# Nanobody substitutions against a high-potential iron-sulfur protein

The surface the binder covers is made mostly of loops, together with a short stretch of helix and a little strand, and it mixes aromatic, polar and positively charged side chains. It belongs to the high-potential iron-sulfur protein of Thiohalocapsa.

Target: MNPIDRRKFLFQVAAGASALAMARFVGAEEAKPDLDPNDAYAKAMGFVTDTANADAEKFPKHSMDQSCAKCQLFQAPEGAEKGPCSFFGGRQVPATGWCRNFKPKNAA

Starting nanobody: EVQLVESGGGLVQAGGSLRLSCAASGSISSALNIGWYRQAPGKQRVVVASILSDGDIFYSNSVKGRFTISRDNAKNTVYLQMNSLKPEDTAVYYCWLVTYSGRQYWGQGTQVTVSS

The predicted pose of the binder on its target:
């Protein structure tokens, strides 16, 4: 699925829609763009869109049962396919993804 | 609840130095990640530097070797020492913190302007 231009489209539509469209976003959270896997910060943190692709040699604490869906930093409703990650400033990550900052939910 | 207040921004000539400070209203010793973003006019906000809870440090390639991030847990303060400043470093600099619970906090920003 390649909805890549959807994220740029949303921001450009808002900019082209007029000041009225921007005023309607007052007080509401604006969705952040998807985290680009080629972003330098994302790459430094070992971010991958599928946990199976994690670099286990570089990040030996990785395991296949770790994913964004199971991460404390994943700020999305249960069952969501993607959502904001607090570690990446609220940028969207897929539920199947992984990064070195994985922190299991309910890890006391 | 954490409030972040940046200071130390201003106007400086190219080649000069500035030290930014970010004072937190609560302990930063428990932060999962703390660091600095910047946003230049007309550009997206980007990571400049950050300190992870394991002590690992990230610098963007554009500032590596010129900027140094540090923290003082006793003062609940994080610093960004900016040396060899260039006009392209002109931006609003934001302090940013993520807690273990997944909450994030942003400062209001401090302007840095580097004149040629």
């Amino acid at each position: 699925m390649n909805p890549i231009d959807r994220r740029k489209f949303l921001f450009q539509v808002a900019a082209g829609a007029s000041a009225l469209a921007m005023a309607r976003f007052v007080g509401a959270e604006e969705a952040k763009p998807d985290l680009d896997p080629n972003d330098a910060y994302a790459k430094a943190m070992g971010f991958v869109t599928d946990t199976a692709n994690a670099d286990a040699e570089k990040f030996p604490k990785h395991s296949m049962d770790q994913s964004c869906a199971k991460c404390q930093l994943f700020q999305a409703p249960e069952g969501a396919e993607k959502g904001p990650c607090s570690f990446f400033g609220g940028r969207q990550v897929p539920a199947t993804g992984w990064c070195r900052n994985f922190k299991p939910k309910n890890a006391a | 609840e954490v409030q972040l207040v940046e200071s130390g921004g201003g106007l400086v000539q190219a080649g000069g130095s500035l030290r930014l400070s970010c004072a937190a209203s609560g302990s930063i010793s428990s932060a999962l990640n703390i660091g600095w973003y910047r946003q230049a006019p007309g550009k997206q906000r980007v990571v400049v530097a950050s300190i992870l809870s394991d002590g690992d440090i990230f610098y963007s390639n554009s500032v590596k070797g010129r900027f140094t991030i540090s923290r003082d847990n006793a003062k609940n303060t994080v610093y960004l020492q900016m040396n060899s400043l260039k006009p392209e470093d002109t931006a609003v600099y934001y302090c940013w913190l993520v807690t273990y619970s997944g909450r994030q906090y942003w400062g209001q920003g401090t302007q840095v302007t580097v004149s040629s």

Residues are numbered sequentially along each chain, not by an antibody scheme. All structures and binding changes here are computed predictions, not observations. Each variant is built on the incumbent, the best design so far, and compared with it.

## N33→L, L52→F and D54→V

For this variant, the predicted strength of binding shrinks sharply. In the incumbent, CDR1's N33 hydrogen-bonds to target Y41 and rests against target F87. In CDR2, L52 lies against the target's M45 and F87, and D54 forms a salt bridge with its R100.

The substitutions remove polar groups and add bulk, but the variant has no reliable placement on the target, and we cannot assign blame among them. The starting design stays.

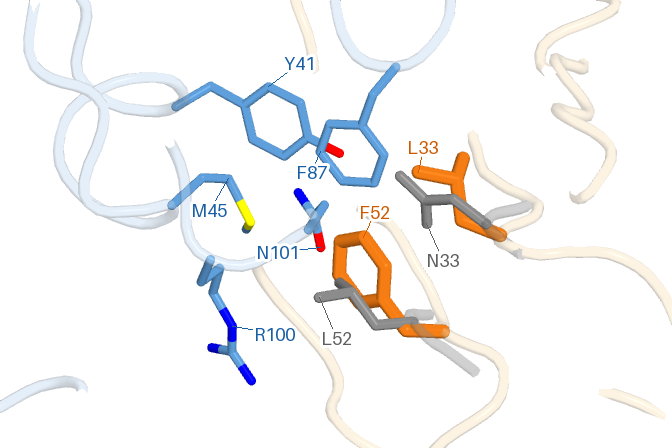
L52→F and N33→L, laid onto the earlier pose near target Y41, M45 and F87, with old side chains gray, new ones orange and target residues blue. Dashes in these pictures mark polar contacts in a single prediction; the description keeps to bonds found in a majority of the models.

## L32→V

With L32→V, the binder is predicted to hold the target more avidly. This CDR1 leucine touches target L73; valine keeps that contact and adds target K103. Next door, binder N33 gains a hydrogen bond to the backbone of target F87. The shorter side chain may let the loop settle closer. This variant becomes the incumbent.

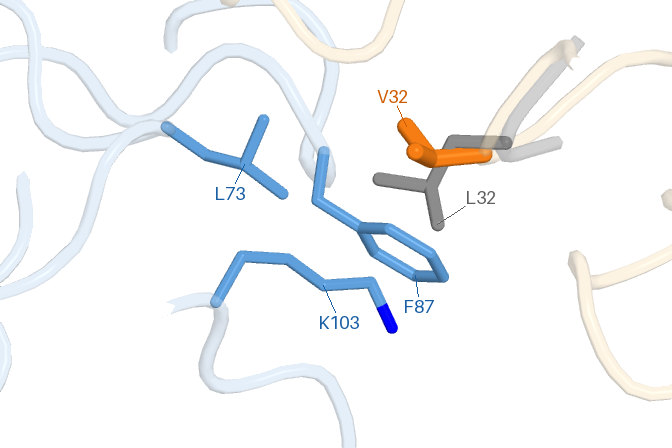
L32→V beside target L73, F87 and K103.

## N33→W, R103→I and Q104→D

Were the binder to take on these three substitutions, the expected result would be a large loss of binding. Tryptophan is probably too big to reproduce N33's hydrogen bonds to target Y41 and F87. CDR3 changes too, however: binder R103 has no stable contact to lose, while Q104 lies against target G89. No trustworthy pose emerges to separate these effects, and none of the substitutions is kept.

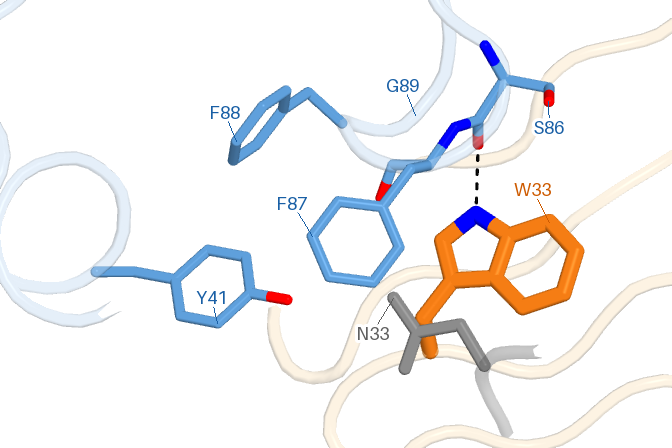
N33→W among target Y41, F87 and F88.

## Q104→E

For the Q104→E variant, computed binding weakens. Glutamine rests on target G89, whereas glutamate only grazes the target's S86, G89 and G90, and binder N33 loses its backbone hydrogen bond. The two side chains are similar in shape, so the new charge, with no salt bridge to reward it, is a plausible cause. Glutamine stays.

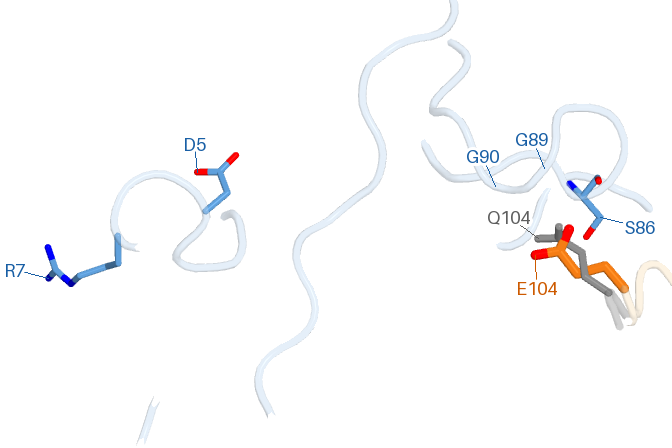
Q104→E near target S86, G89 and G90.

## S50→H

With S50→H, the binder is expected to bind far less avidly. The CDR2 serine hydrogen-bonds to target Y41. Histidine retains that bond and also presses against the ring, while binder S53 gains a hydrogen bond to target N101. These contacts do not explain the loss, though crowding is possible. We keep serine, and note that extra contacts need not help.

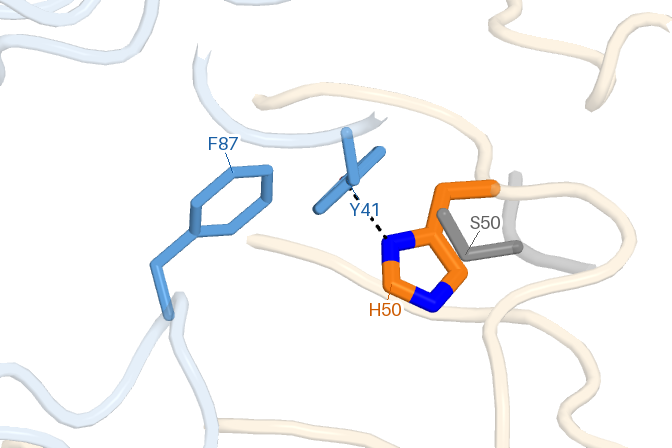
S50→H beside target Y41 and F87.

## Q104→F

Were the binder to adopt Q104→F, the predicted result would be weaker binding. Phenylalanine gives up target G89 and merely brushes target S86. The binder shifts, and its V32 loses target K103. The ring apparently finds no pocket here, and the incumbent stands.

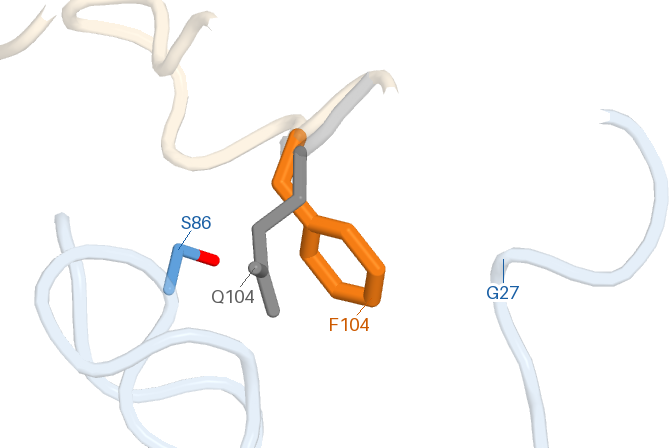
Q104→F near target G27 and S86, with the old binder laid onto the new pose.

## D56→E, F58→V and S101→Y

For this variant, modelled binding falls steeply. In the incumbent's CDR2, D56 pairs with target R100, and F58 covers the target helix at A40, Y41 and A44. CDR3's S101 makes a backbone hydrogen bond to target Q72. Valine would presumably cover less of the helix, but with three changes and no dependable pose, that is conjecture. All three are dropped.

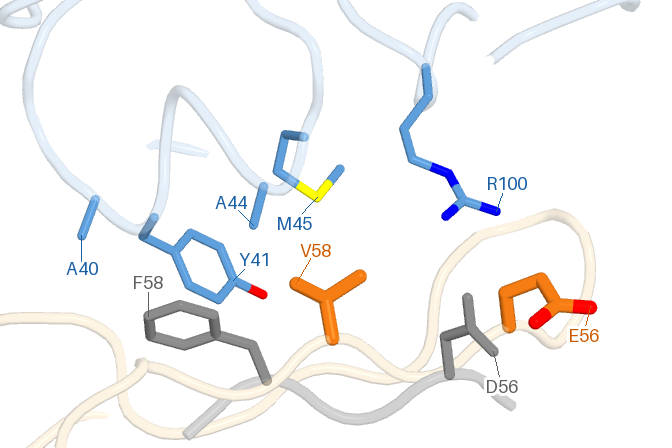
F58→V and D56→E near target A40, Y41, A44 and R100.

## Q104→S

With Q104→S, the binder is predicted to bind about as before. Serine makes no lasting contact, so glutamine's contact with target G89 seems dispensable. Glutamate and phenylalanine therefore probably cost something through what they introduce. The incumbent retains Q104.

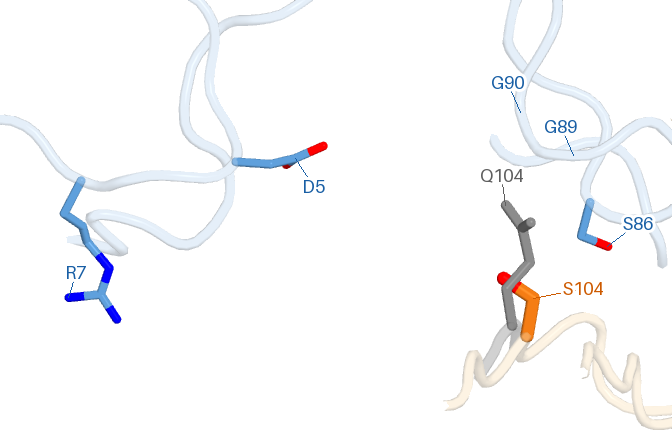
Q104→S near target S86, G89 and G90.

## W96→K

Were the binder to take on W96→K, we would expect a severe loss of binding. This CDR3 tryptophan lies against target F87 and G89; with lysine, the binder cannot be placed with confidence. A flexible, charged side chain is probably a poor replacement for a ring beside this nonpolar patch. The substitution is discarded.

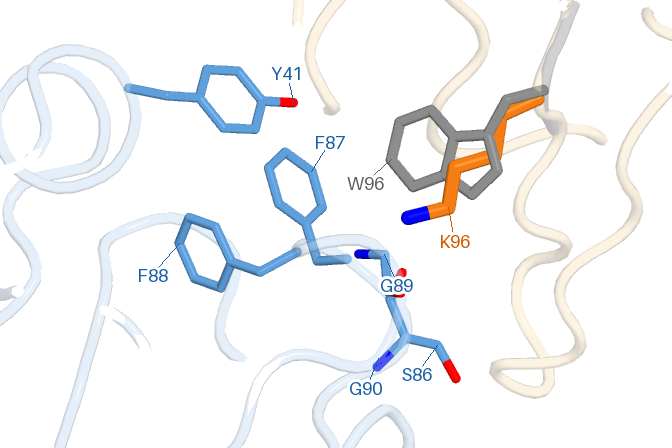
W96→K, laid onto the earlier pose near target Y41, F87 and G89.

## T99→E and G102→L

For this CDR3 pair, the predicted strength of binding drops greatly. T99 grazes target L73, and glutamate finds no steady partner. Leucine preserves G102's backbone hydrogen bond to target S86, adds one to target Q75, and nestles against the target's Q72, L73 and Q75.

Elsewhere, binder N33 loses its backbone hydrogen bond and binder Y100 loses target K103. Those losses may outweigh the local gains, but either substitution could be responsible. Neither is retained.

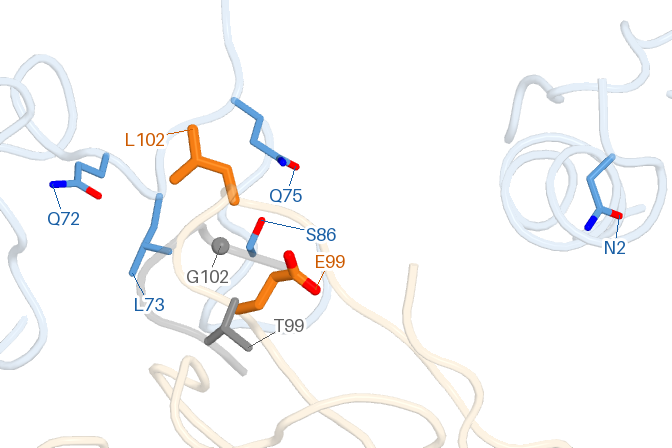
G102→L and T99→E near target Q72, L73, Q75 and S86.

## L52→I

With L52→I, the binder is expected to bind more avidly. Leucine now touches the target's M45, F87 and R100; isoleucine touches only M45 and F87. The contacts alone do not account for the gain, though branching nearer the backbone may suit this hydrophobic spot. I52 joins V32 in the incumbent.

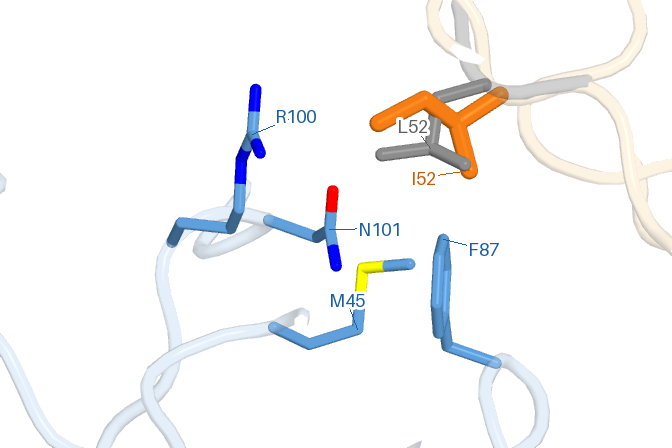
L52→I beside target M45, F87 and R100.

## F58→Y and Y100→R

Were the binder to take on both substitutions, the computed result would be improved binding. Tyrosine at 58 keeps an aromatic ring on target Y41 and A44, though it leaves A40. Arginine at binder position 100 lies against target K103 as tyrosine did, presumably through its hydrocarbon stem, since both are positive. Binder I52 also picks up target R100. Neither substitution can be credited alone, and both are carried forward.

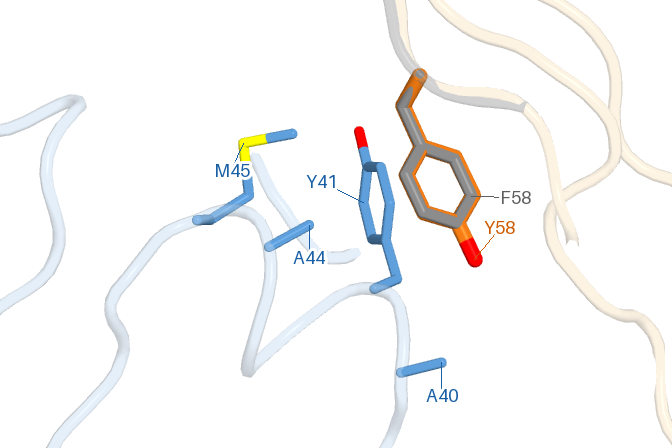
F58→Y against target A40, Y41 and A44, with the old binder laid onto the new pose.

## D54→S, T99→S and S101→P

For this variant, predicted binding declines. Serine at 54 reduces the salt bridge with target R100 to a glancing touch, and serine at 99 loses a faint contact with target L73. Proline, which has no backbone NH and restricts loop shape, loses S101's hydrogen bond to target Q72. Binder R100 also leaves target K103. The missing polar bonds plausibly contribute, and the incumbent is unchanged.

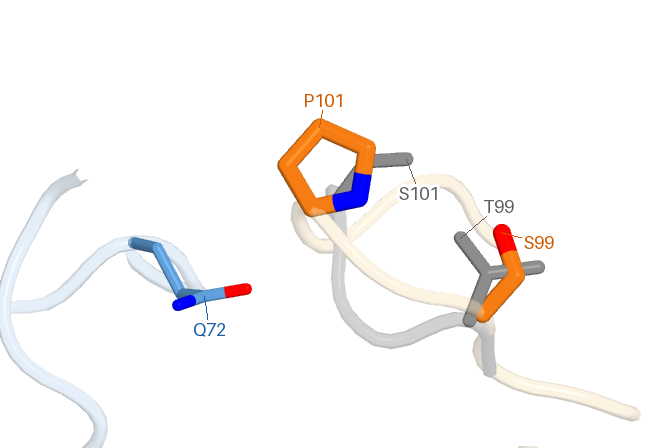
S101→P and T99→S near target Q72.

## V32→F, N33→G and R100→F

With these substitutions, the binder is predicted to bind much less avidly. F32 keeps target L73 and trades target K103 for F87 and N101, while binder F100 still lies on target K103. Glycine at 33 forfeits all of asparagine's contacts.

Binder I52, S53 and W96 also lose their contacts with target R100, K103 and G89, respectively. Removing N33 is a likely cause, although it is not isolated. The variant is set aside.

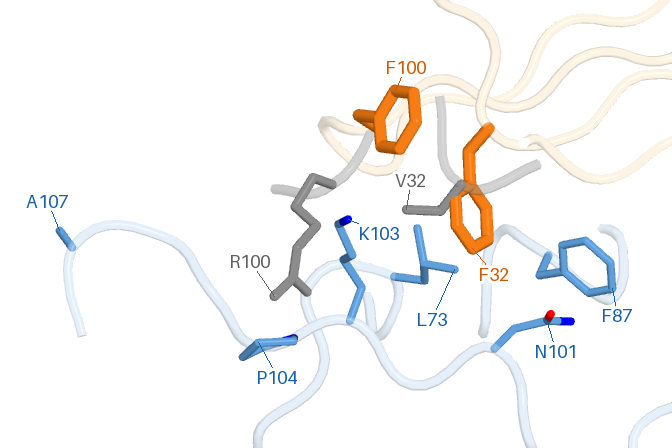
V32→F and R100→F near target L73, F87, N101 and K103.

## S53→D, D56→Y and W96→F

Were the binder to adopt this trio, the expected result would be stronger binding. Aspartate at 53 turns a hydrogen bond with target K103 into a salt bridge. Tyrosine at 56 gives up its predecessor's salt bridge and instead lies against target M45 and R100, while binder I52 loses target R100. F96 leaves target F87 and G89 and only skims target Y41, and framework Y37 gains a hydrogen bond to target R91.

Tryptophan's contacts are thus not essential in this combination, which suggests that lysine's charge or lack of a ring was the earlier problem. All three enter the incumbent, with the credit undivided.

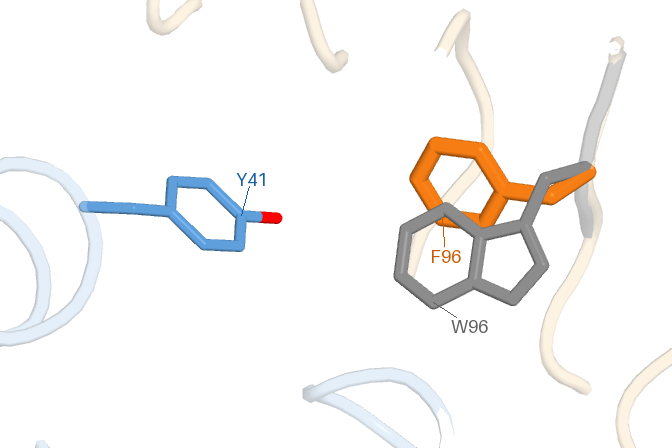
W96→F near target Y41, with the old binder laid onto the new pose.

## G102→Y

For the G102→Y variant, modelled binding holds roughly steady. Tyrosine keeps the backbone hydrogen bond to target S86 and reaches the target's Q72, L73 and K103. Binder V32 swaps target L73 and K103 for F87, V98 loses target S86, and Q104 and W106 gain target S86 and G89, respectively. Gains and losses seem to cancel, so bulk alone is an unlikely explanation for the earlier result with leucine. Glycine stays.

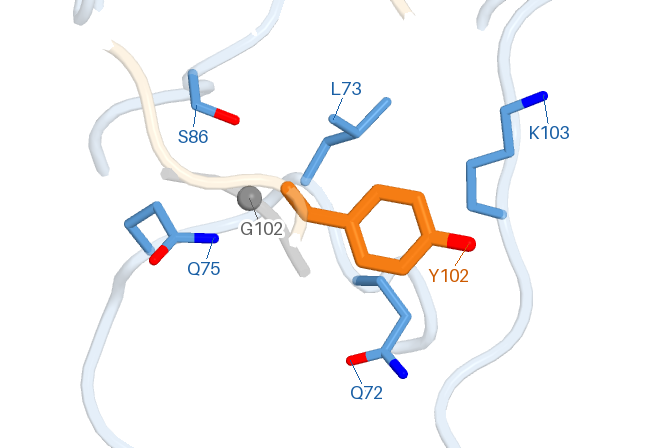
G102→Y among target Q72, L73, S86 and K103.

## What this target wants

The best design carries L32→V, L52→I, S53→D, D56→Y, F58→Y, W96→F and Y100→R. It has a confidently modelled interface and is predicted to bind far better than the starting nanobody.

Final design: EVQLVESGGGLVQAGGSLRLSCAASGSISSAVNIGWYRQAPGKQRVVVASIIDDGYIYYSNSVKGRFTISRDNAKNTVYLQMNSLKPEDTAVYYCFLVTRSGRQYWGQGTQVTVSS

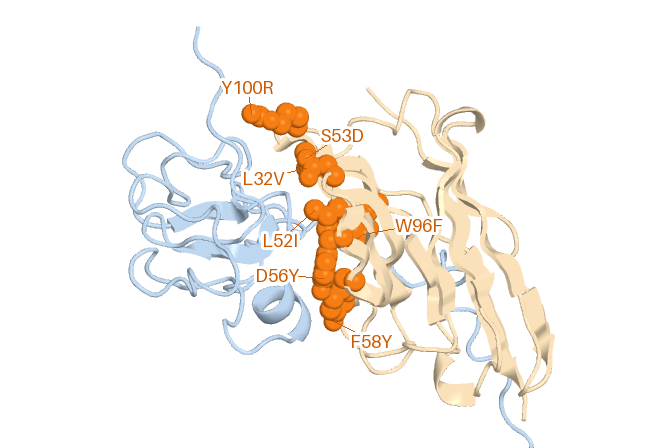
The whole final complex, with the target pale blue, the binder pale orange and the changed side chains as orange spheres.

The predictions favor small polar side chains, binder N33 and S50, hydrogen-bonded to target Y41, with N33 also reaching the backbone of target F87. They favor branched hydrophobic residues nearby: binder V32 on target L73 and K103, and I52 on target M45 and F87. In the best design, binder Y56 and Y58 cover the helix, while D53 and D54 pair with target K103 and R100. CDR3 adds backbone hydrogen bonds from positions 101 and 102 to target Q72 and S86, and its R100 reaches target K103 and the backbone of P104.

The predictions argue against histidine at binder position 50, lysine in place of the ring at 96, and glutamate or phenylalanine at 104. Every variant that replaces N33 or D54 also fares worse, although always alongside other substitutions, so keeping both is the cautious choice.